Redesigning a minibinder for 5-formyltetrahydrofolate cyclo-ligase

The target is 5-formyltetrahydrofolate cyclo-ligase from Absicoccus.

Target sequence: MNPIHVMNKQELRKSIQAKRKVLSDSYQKDASQKILSYILQSDAYKKAQTLFIFVSMKGEVNTHPLIEKAWKDGKTVVVPRCESKGIMHAYQIQSWKDVQPRTWGILEPIDTTTYIPVHQIDLAIVPCCTCNEKGQRLGFGGGFYDRYLEHQSMIKMMVCFHELMCEEIPVDDHDIVMDMIVSEIGINNKKQ

Starting minibinder: MSDEEEFEDLYQYLASYVDEDNRPKFYTAYKDAYFNTDSIDAIRKVYAEFANDGDKEIARFVFR

Computed backbone of the complex, before any changes:
Amino acid sequence: MNPIHVMNKQELRKSIQAKRKVLSDSYQKDASQKILSYILQSDAYKKAQTLFIFVSMKGEVNTHPLIEKAWKDGKTVVVPRCESKGIMHAYQIQSWKDVQPRTWGILEPIDTTTYIPVHQIDLAIVPCCTCNEKGQRLGFGGGFYDRYLEHQSMIKMMVCFHELMCEEIPVDDHDIVMDMIVSEIGINNKKQ
Amino acid sequence: MSDEEEFEDLYQYLASYVDEDNRPKFYTAYKDAYFNTDSIDAIRKVYAEFANDGDKEIARFVFR
Repeated sequence: MNPIHVMNKQELRKSIQAKRKVLSDSYQKDASQKILSYILQSDAYKKAQTLFIFVSMKGEVNTHPLIEKAWKDGKTVVVPRCESKGIMHAYQIQSWKDVQPRTWGILEPIDTTTYIPVHQIDLAIVPCCTCNEKGQRLGFGGGFYDRYLEHQSMIKMMVCFHELMCEEIPVDDHDIVMDMIVSEIGINNKKQ
Repeated sequence: MSDEEEFEDLYQYLASYVDEDNRPKFYTAYKDAYFNTDSIDAIRKVYAEFANDGDKEIARFVFR
């Protein structure tokens, strides 16, 4: 039997982000379109009235078309603004005029948007650095999502490019397990 | 985990995107911002000054 070498979180983030850096634009576009289709067809999406959706950056699953579709479907869309280290809140946006670029062009809601309490969210579309099919998630190290989602009952749908998924995820006691995992190969529901 | 432990873990990850010659200056500036400001955007700005150009887009995920 081989001894198990477990990458720590820092080592795994560095490895995955190197892979992310070299993903082709065409792969990201094609994979994002498939992920969008799987989300839109899911019961979780159809039933949700208030959706938390991260505003994607280059290198992530593209959430911009999902946000636009959710508006067309009459849903309340809330997106995060980071307030301080590890602390974020969610605000309703009703058009792209409700966001502004912050440092590094990170799009966040403007100050006049309406704060929405976390308990009103029915479905959260959650980013990750990497994840596995068991719903274990490695974040980017800022602690924002683990703190935000802790003790919350909404459906937590993690999105990830399949090429960035990893079977072995180092987890801590405070790490949140996701309910659903969506990649371009399909949806995987975590069973309880 | 203490604030000091979180800082050290995150610093080691972020420093991997800073040229080795600049890491001592980055450590000092980032540590000061991390412990002495409430503004996440101020913390973002310190790191943005030190991250090398090829990695800036990848490094920014920490603060989103």

All structures here, and every gain or loss in binding, are computed predictions that have not been checked by experiment.

What does E6Y do to the starting design? Glu6, in the binder's first helix, forms a salt bridge with the target's Arg147. The calculation favors the mutation, and this candidate becomes the reference, the design on which further mutations are made and judged. Tyr6 lies against target Gly143, Asp146 and Arg147, so covering this patch with a broad ring appears to be worth more than the charge pair.

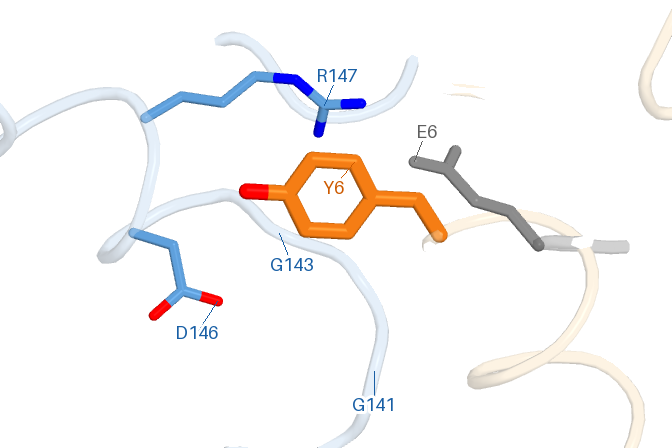
Binder mutation E6Y, with the old side chain in gray, the new one in orange, and target Gly143, Asp146 and Arg147 in blue. Here and below, any dashes link polar atoms that lie close in one sampled model; only those that persist from model to model count as bonds in the text.

How does Y34Q+K45I+R64Y fare? Binder Tyr34 contacts target Lys85, and Lys45 grazes target Trp104. The binder's terminal Arg64 pairs with target Glu60 and hydrogen bonds to Val55 and Arg137. This candidate is strongly disfavored. The model finds no reliable placement for it, leaving no new contacts to inspect. Losing the arginine's polar network is a plausible cause, though any of the three mutations could contribute.

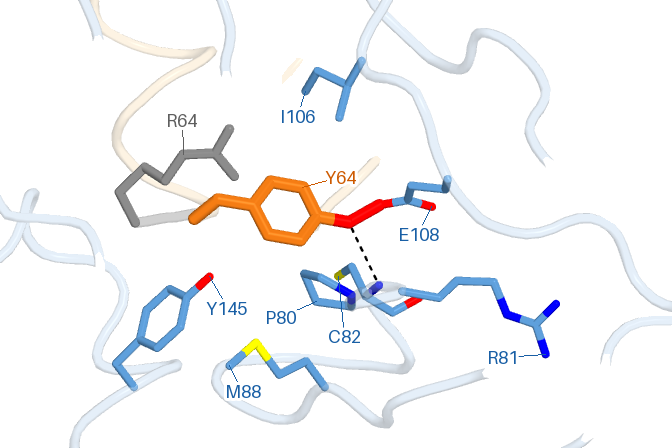
Binder mutation R64Y, with target Cys82, Ile106, Glu108 and Tyr145.

What about S16N+D38R+F61I? Binder Ser16 hydrogen bonds through its backbone to target Lys14, and the loop residue Asp38 bonds to target Ser84 and Lys85. Phe61, in the binder's fourth helix, rests against target Arg20, Met57 and Phe140. The calculation disfavors the set by a wide margin. Asn16 and Arg38 lose their predecessors' hydrogen bonds, and Ile61 no longer reaches Arg20, perhaps because a short, branched side chain cannot span the space a ring does.

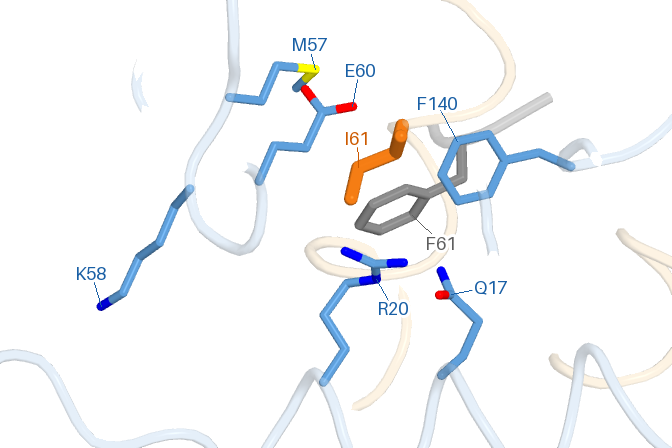
Binder mutation F61I, with target Arg20, Met57, Glu60 and Phe140.

What happens with Y6F alone? Binder Tyr6 covers target Gly143, Asp146 and Arg147, and the mutation removes only its hydroxyl. It is strongly disfavored. Phe6 leaves Asp146 and picks up target Lys85, Gly86 and Gly142. The hydroxyl may help seat the ring beside charged neighbors, but no specific hydrogen bond accounts for so large a penalty.

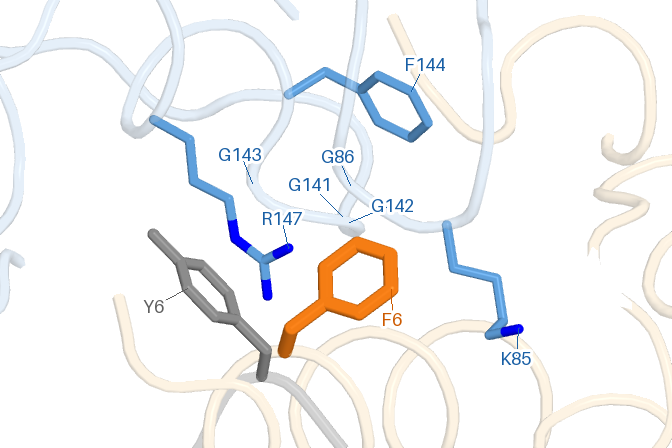
Binder mutation Y6F, with target Lys85, Gly86, Gly143 and Arg147.

Does the picture change with Y6F+Y17K+R60K? Besides Tyr6 on its Arg147 patch, this alters binder Tyr17, which touches target Lys14, and Arg60, which lies on target Met57 and Trp104 and bonds to the latter's backbone. Again the calculation strongly disfavors the candidate. The binder shifts on the target, Phe6 again leaves Asp146, Lys17 has no lasting partner, and Lys60 loses the hydrogen bond. Since Y6F is costly alone, the lysines' share is unclear.

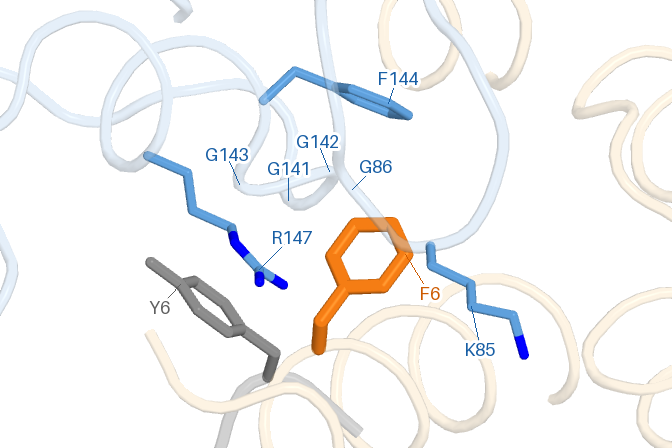
Binder mutation Y6F, with target Lys85, Gly86, Gly143 and Phe144.

Where does N22K+I40V+R44H+F61Y lead? Binder Asn22 has no stable target contact, while Ile40 and Arg44, in the third helix, touch target Phe144 and Trp104 respectively. Phe61 sits among target Arg20, Met57 and Phe140. The combination is favored, and all four mutations enter the reference. Tyr61 keeps the ring's contacts, adds target Glu60 and hydrogen bonds to the backbone of target Lys58. Val40 meets target Cys82, Ser84 and Lys85, His44 only brushes Trp104, and Lys22 remains unengaged. The added hydrogen bond is an appealing explanation, although this candidate does not isolate it.

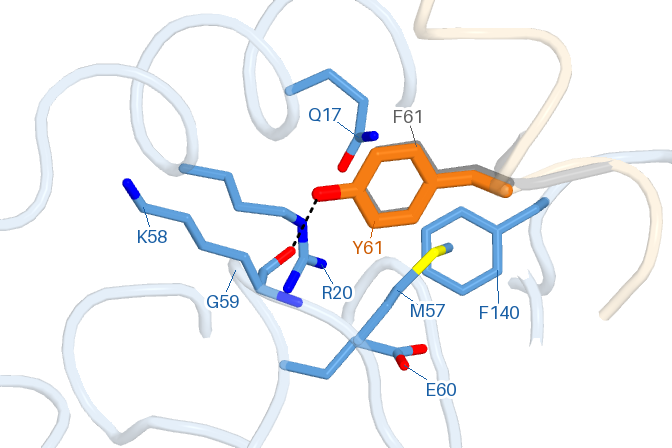
Binder mutation F61Y, with target Arg20, Met57, Lys58 and Phe140.

Does A48L make a difference? Ala48, in the binder's third helix, just reaches target Trp104. The calculation is essentially indifferent, so alanine stays. Leu48 does settle against the tryptophan, a reminder that an extra hydrophobic contact need not improve predicted binding.

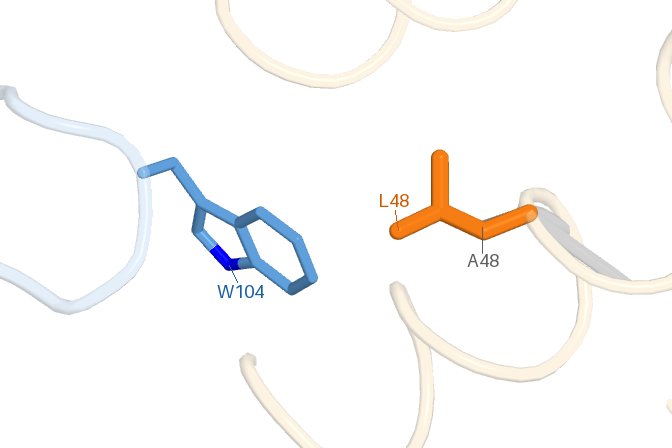
Binder mutation A48L, with target Trp104.

What comes of S16P+D41N+Y61L? Binder Ser16 contacts target Lys14, Asp41 pairs with target Arg102 and bonds to Thr103, and Tyr61 spans the target site from Arg20 to Phe140. The result is heavily disfavored. Pro16 loses contact, Asn41 keeps only the Thr103 bond, and Leu61 gives up Arg20 and Lys58. Proline may distort the first helix, and leucine offers neither a ring nor a hydroxyl.

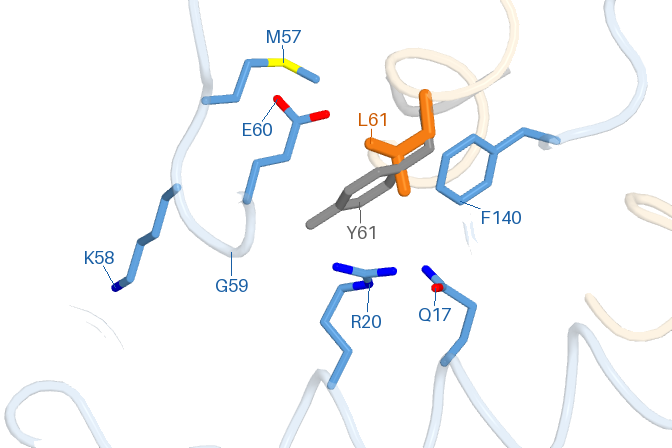
Binder mutation Y61L, with target Arg20, Met57, Lys58 and Phe140.

And S16N+T37V+D41G+Y61I? The same three binder positions, facing target Lys14, Arg102 and the Met57 site, change along with Thr37, which skims target Lys85. The calculation strongly disfavors this candidate too. Asn16 still touches Lys14 but without a hydrogen bond, Val37 changes little, and Gly41 loses the aspartate's polar contacts. Ile61 retains only target Met57 and Phe140, adding to the suspicion that this site prefers an aromatic ring.

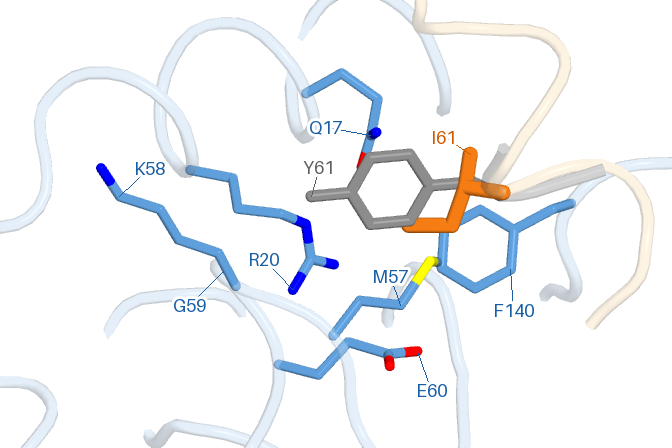
Binder mutation Y61I, with target Arg20, Met57, Glu60 and Phe140.

How is L10F+E57R+Y61R+R64G received? Binder Leu10 lies on target Gly141, and Glu57 lightly touches target Lys21. Tyr61 and Arg64 bond to the target backbone at Lys58 and Val55 respectively, and both contact target Glu60. The set is sharply disfavored. Arg61 takes over the Val55 bond and Glu60 salt bridge that Gly64 cannot make, Phe10 extends to target Gly142, and Arg57 finds no steady partner. Relocating the arginine probably fails to compensate for the missing tyrosine.

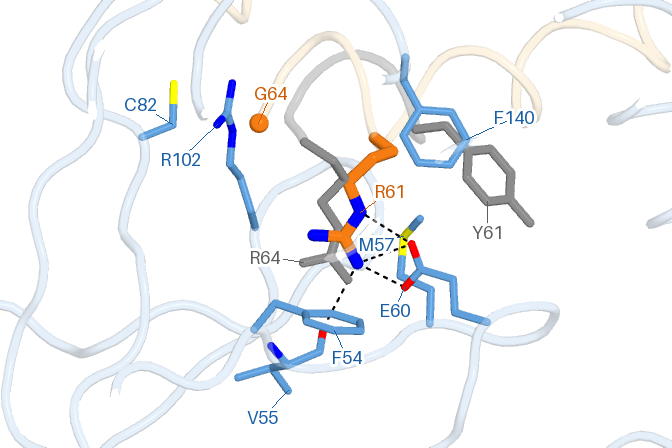
Binder mutations Y61R+R64G, with target Val55, Met57, Glu60 and Phe140.

What does Y6R+D9E+L10A do to the first helix? Binder Tyr6 touches target Gly143 and Arg147, Asp9 bonds to target Gln10 and pairs with Arg13, and Leu10 covers target Gly141. The calculation strongly disfavors the change. Arg6 puts a positive charge beside Arg147, and Ala10 hardly reaches Gly141. Glu9 pairs with target Lys9 and Arg13 but also approaches the negative Asp172. Repulsion and lost packing likely outweigh the extra salt bridge.

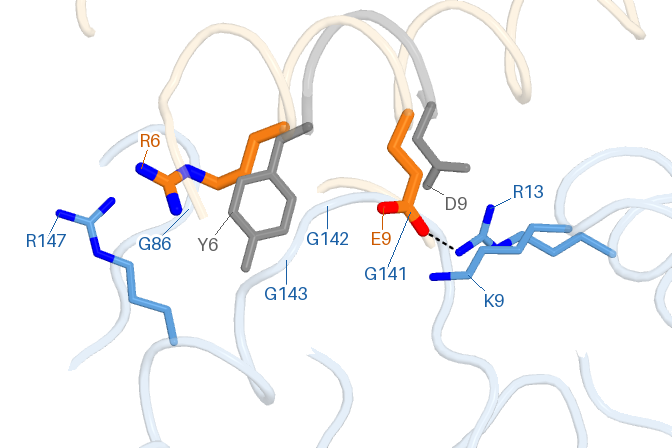
Binder mutations Y6R+D9E, with target Lys9, Arg13, Gly141 and Arg147.

How does Y6D+Y13F+Y61F compare? These binder tyrosines contact the target around Arg147, at Gln10 and Arg13, and around Lys58, respectively. Replacing them is disfavored. Asp6 forms a salt bridge with Arg147, as the original glutamate did, Phe13 loses Gln10, and Phe61 keeps its packing without the Lys58 bond. This fits a preference for tyrosine at positions 6 and 61, though the effects cannot be separated.

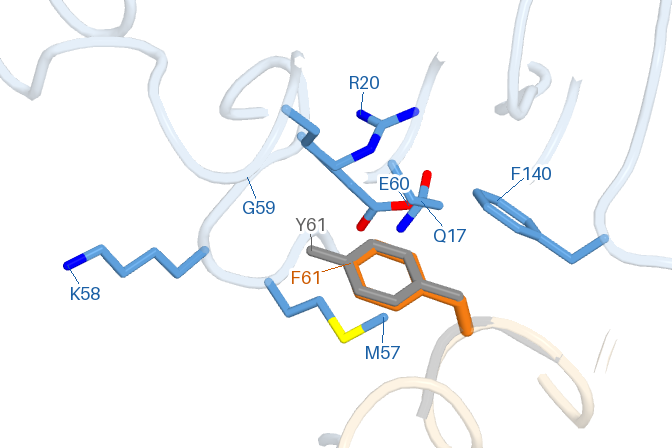
Binder mutation Y61F, with target Arg20, Met57, Lys58 and Phe140.

What follows from L10F+D41E+F63P? Binder Leu10 touches target Gly141, Asp41 engages target Arg102 and Thr103, and Phe63 leans on target Phe144. This candidate is disfavored by a large margin. Phe10 adds target Gly142, Glu41 has no persistent contact, and Pro63 meets target Cys82, Ile106 and Phe144. The contacts alone do not clearly explain the drop; proline may strain the fourth helix, or Phe10 may crowd the target's glycine-rich loop.

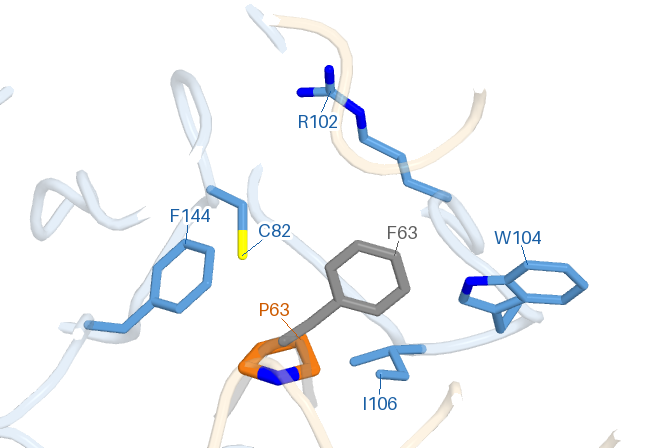
Binder mutation F63P, with target Cys82, Trp104, Ile106 and Phe144.

What is the effect of S16L+D38G+D41K? Binder Ser16 contacts target Lys14, Asp38 now only skirts target Ser84 and Lys85, and Asp41 holds target Arg102 and Thr103. The calculation favors this trio, which joins the reference. Leu16 keeps the backbone bond to Lys14 and also reaches target Gln10. Gly38 makes a backbone-to-backbone hydrogen bond with Lys85, possibly because glycine lets the loop bend more freely. Lys41 merely grazes Thr103, so the Arg102 salt bridge seems dispensable in this setting.

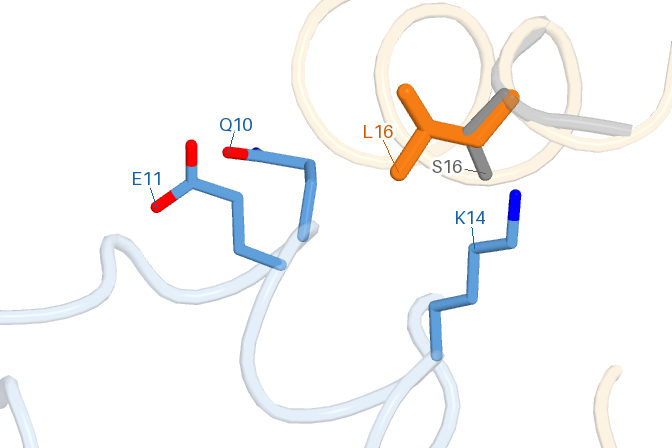
Binder mutation S16L, with target Gln10, Glu11 and Lys14.

Does D3E matter? Asp3, early in the binder's first helix, forms a salt bridge with target Arg147. The mutation is neither favored nor disfavored, and the reference keeps aspartate. Glu3 makes the same bridge, suggesting that either side chain length will serve.

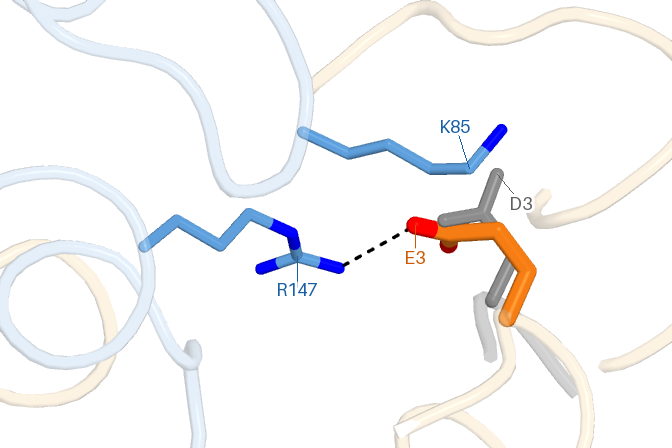
Binder mutation D3E, with target Lys85 and Arg147.

The best design overall carries E6Y+S16L+N22K+D38G+I40V+D41K+R44H+F61Y. The calculation strongly favors it over the start and models its interface with confidence.

Final sequence: MSDEEYFEDLYQYLALYVDEDKRPKFYTAYKDAYFNTGSVKAIHKVYAEFANDGDKEIARYVFR

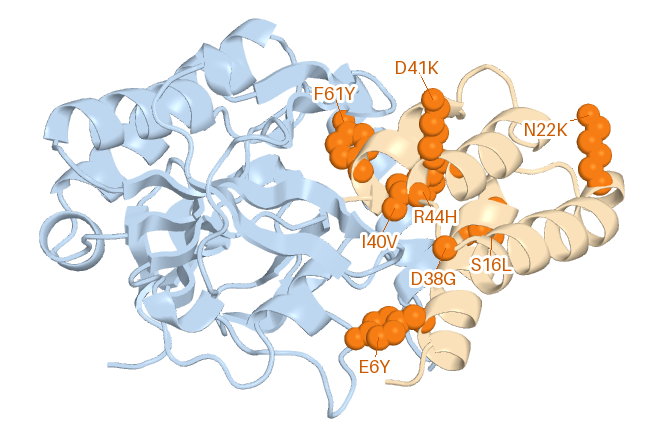
The whole final complex, with the target in pale blue, the binder in pale orange, and side chains that differ from the start as orange spheres.

For this target, the predictions favor a tyrosine near each end of the binder sequence. The evidence is cleanest at position 6, where tyrosine against target Gly143, Asp146 and Arg147 beats both glutamate and phenylalanine in single mutations. At position 61, tyrosine packs among target Arg20, Met57 and Phe140 and bonds to the Lys58 backbone, although its support comes only from combined mutations.

Around these, the favored design keeps acidic residues at binder positions 3 and 9 for target Arg147 and Arg13, Leu10 over target Gly141, and Arg64 for target Val55 and Glu60. Leucine at 16 and glycine at 38 are favored as a group with lysine at 41. The predictions argue against removing the Tyr6 hydroxyl and, less directly, against aliphatic or charged residues at 61, replacing Leu10 or Arg64, putting proline in the contacting helices, and placing a positive charge beside target Arg147.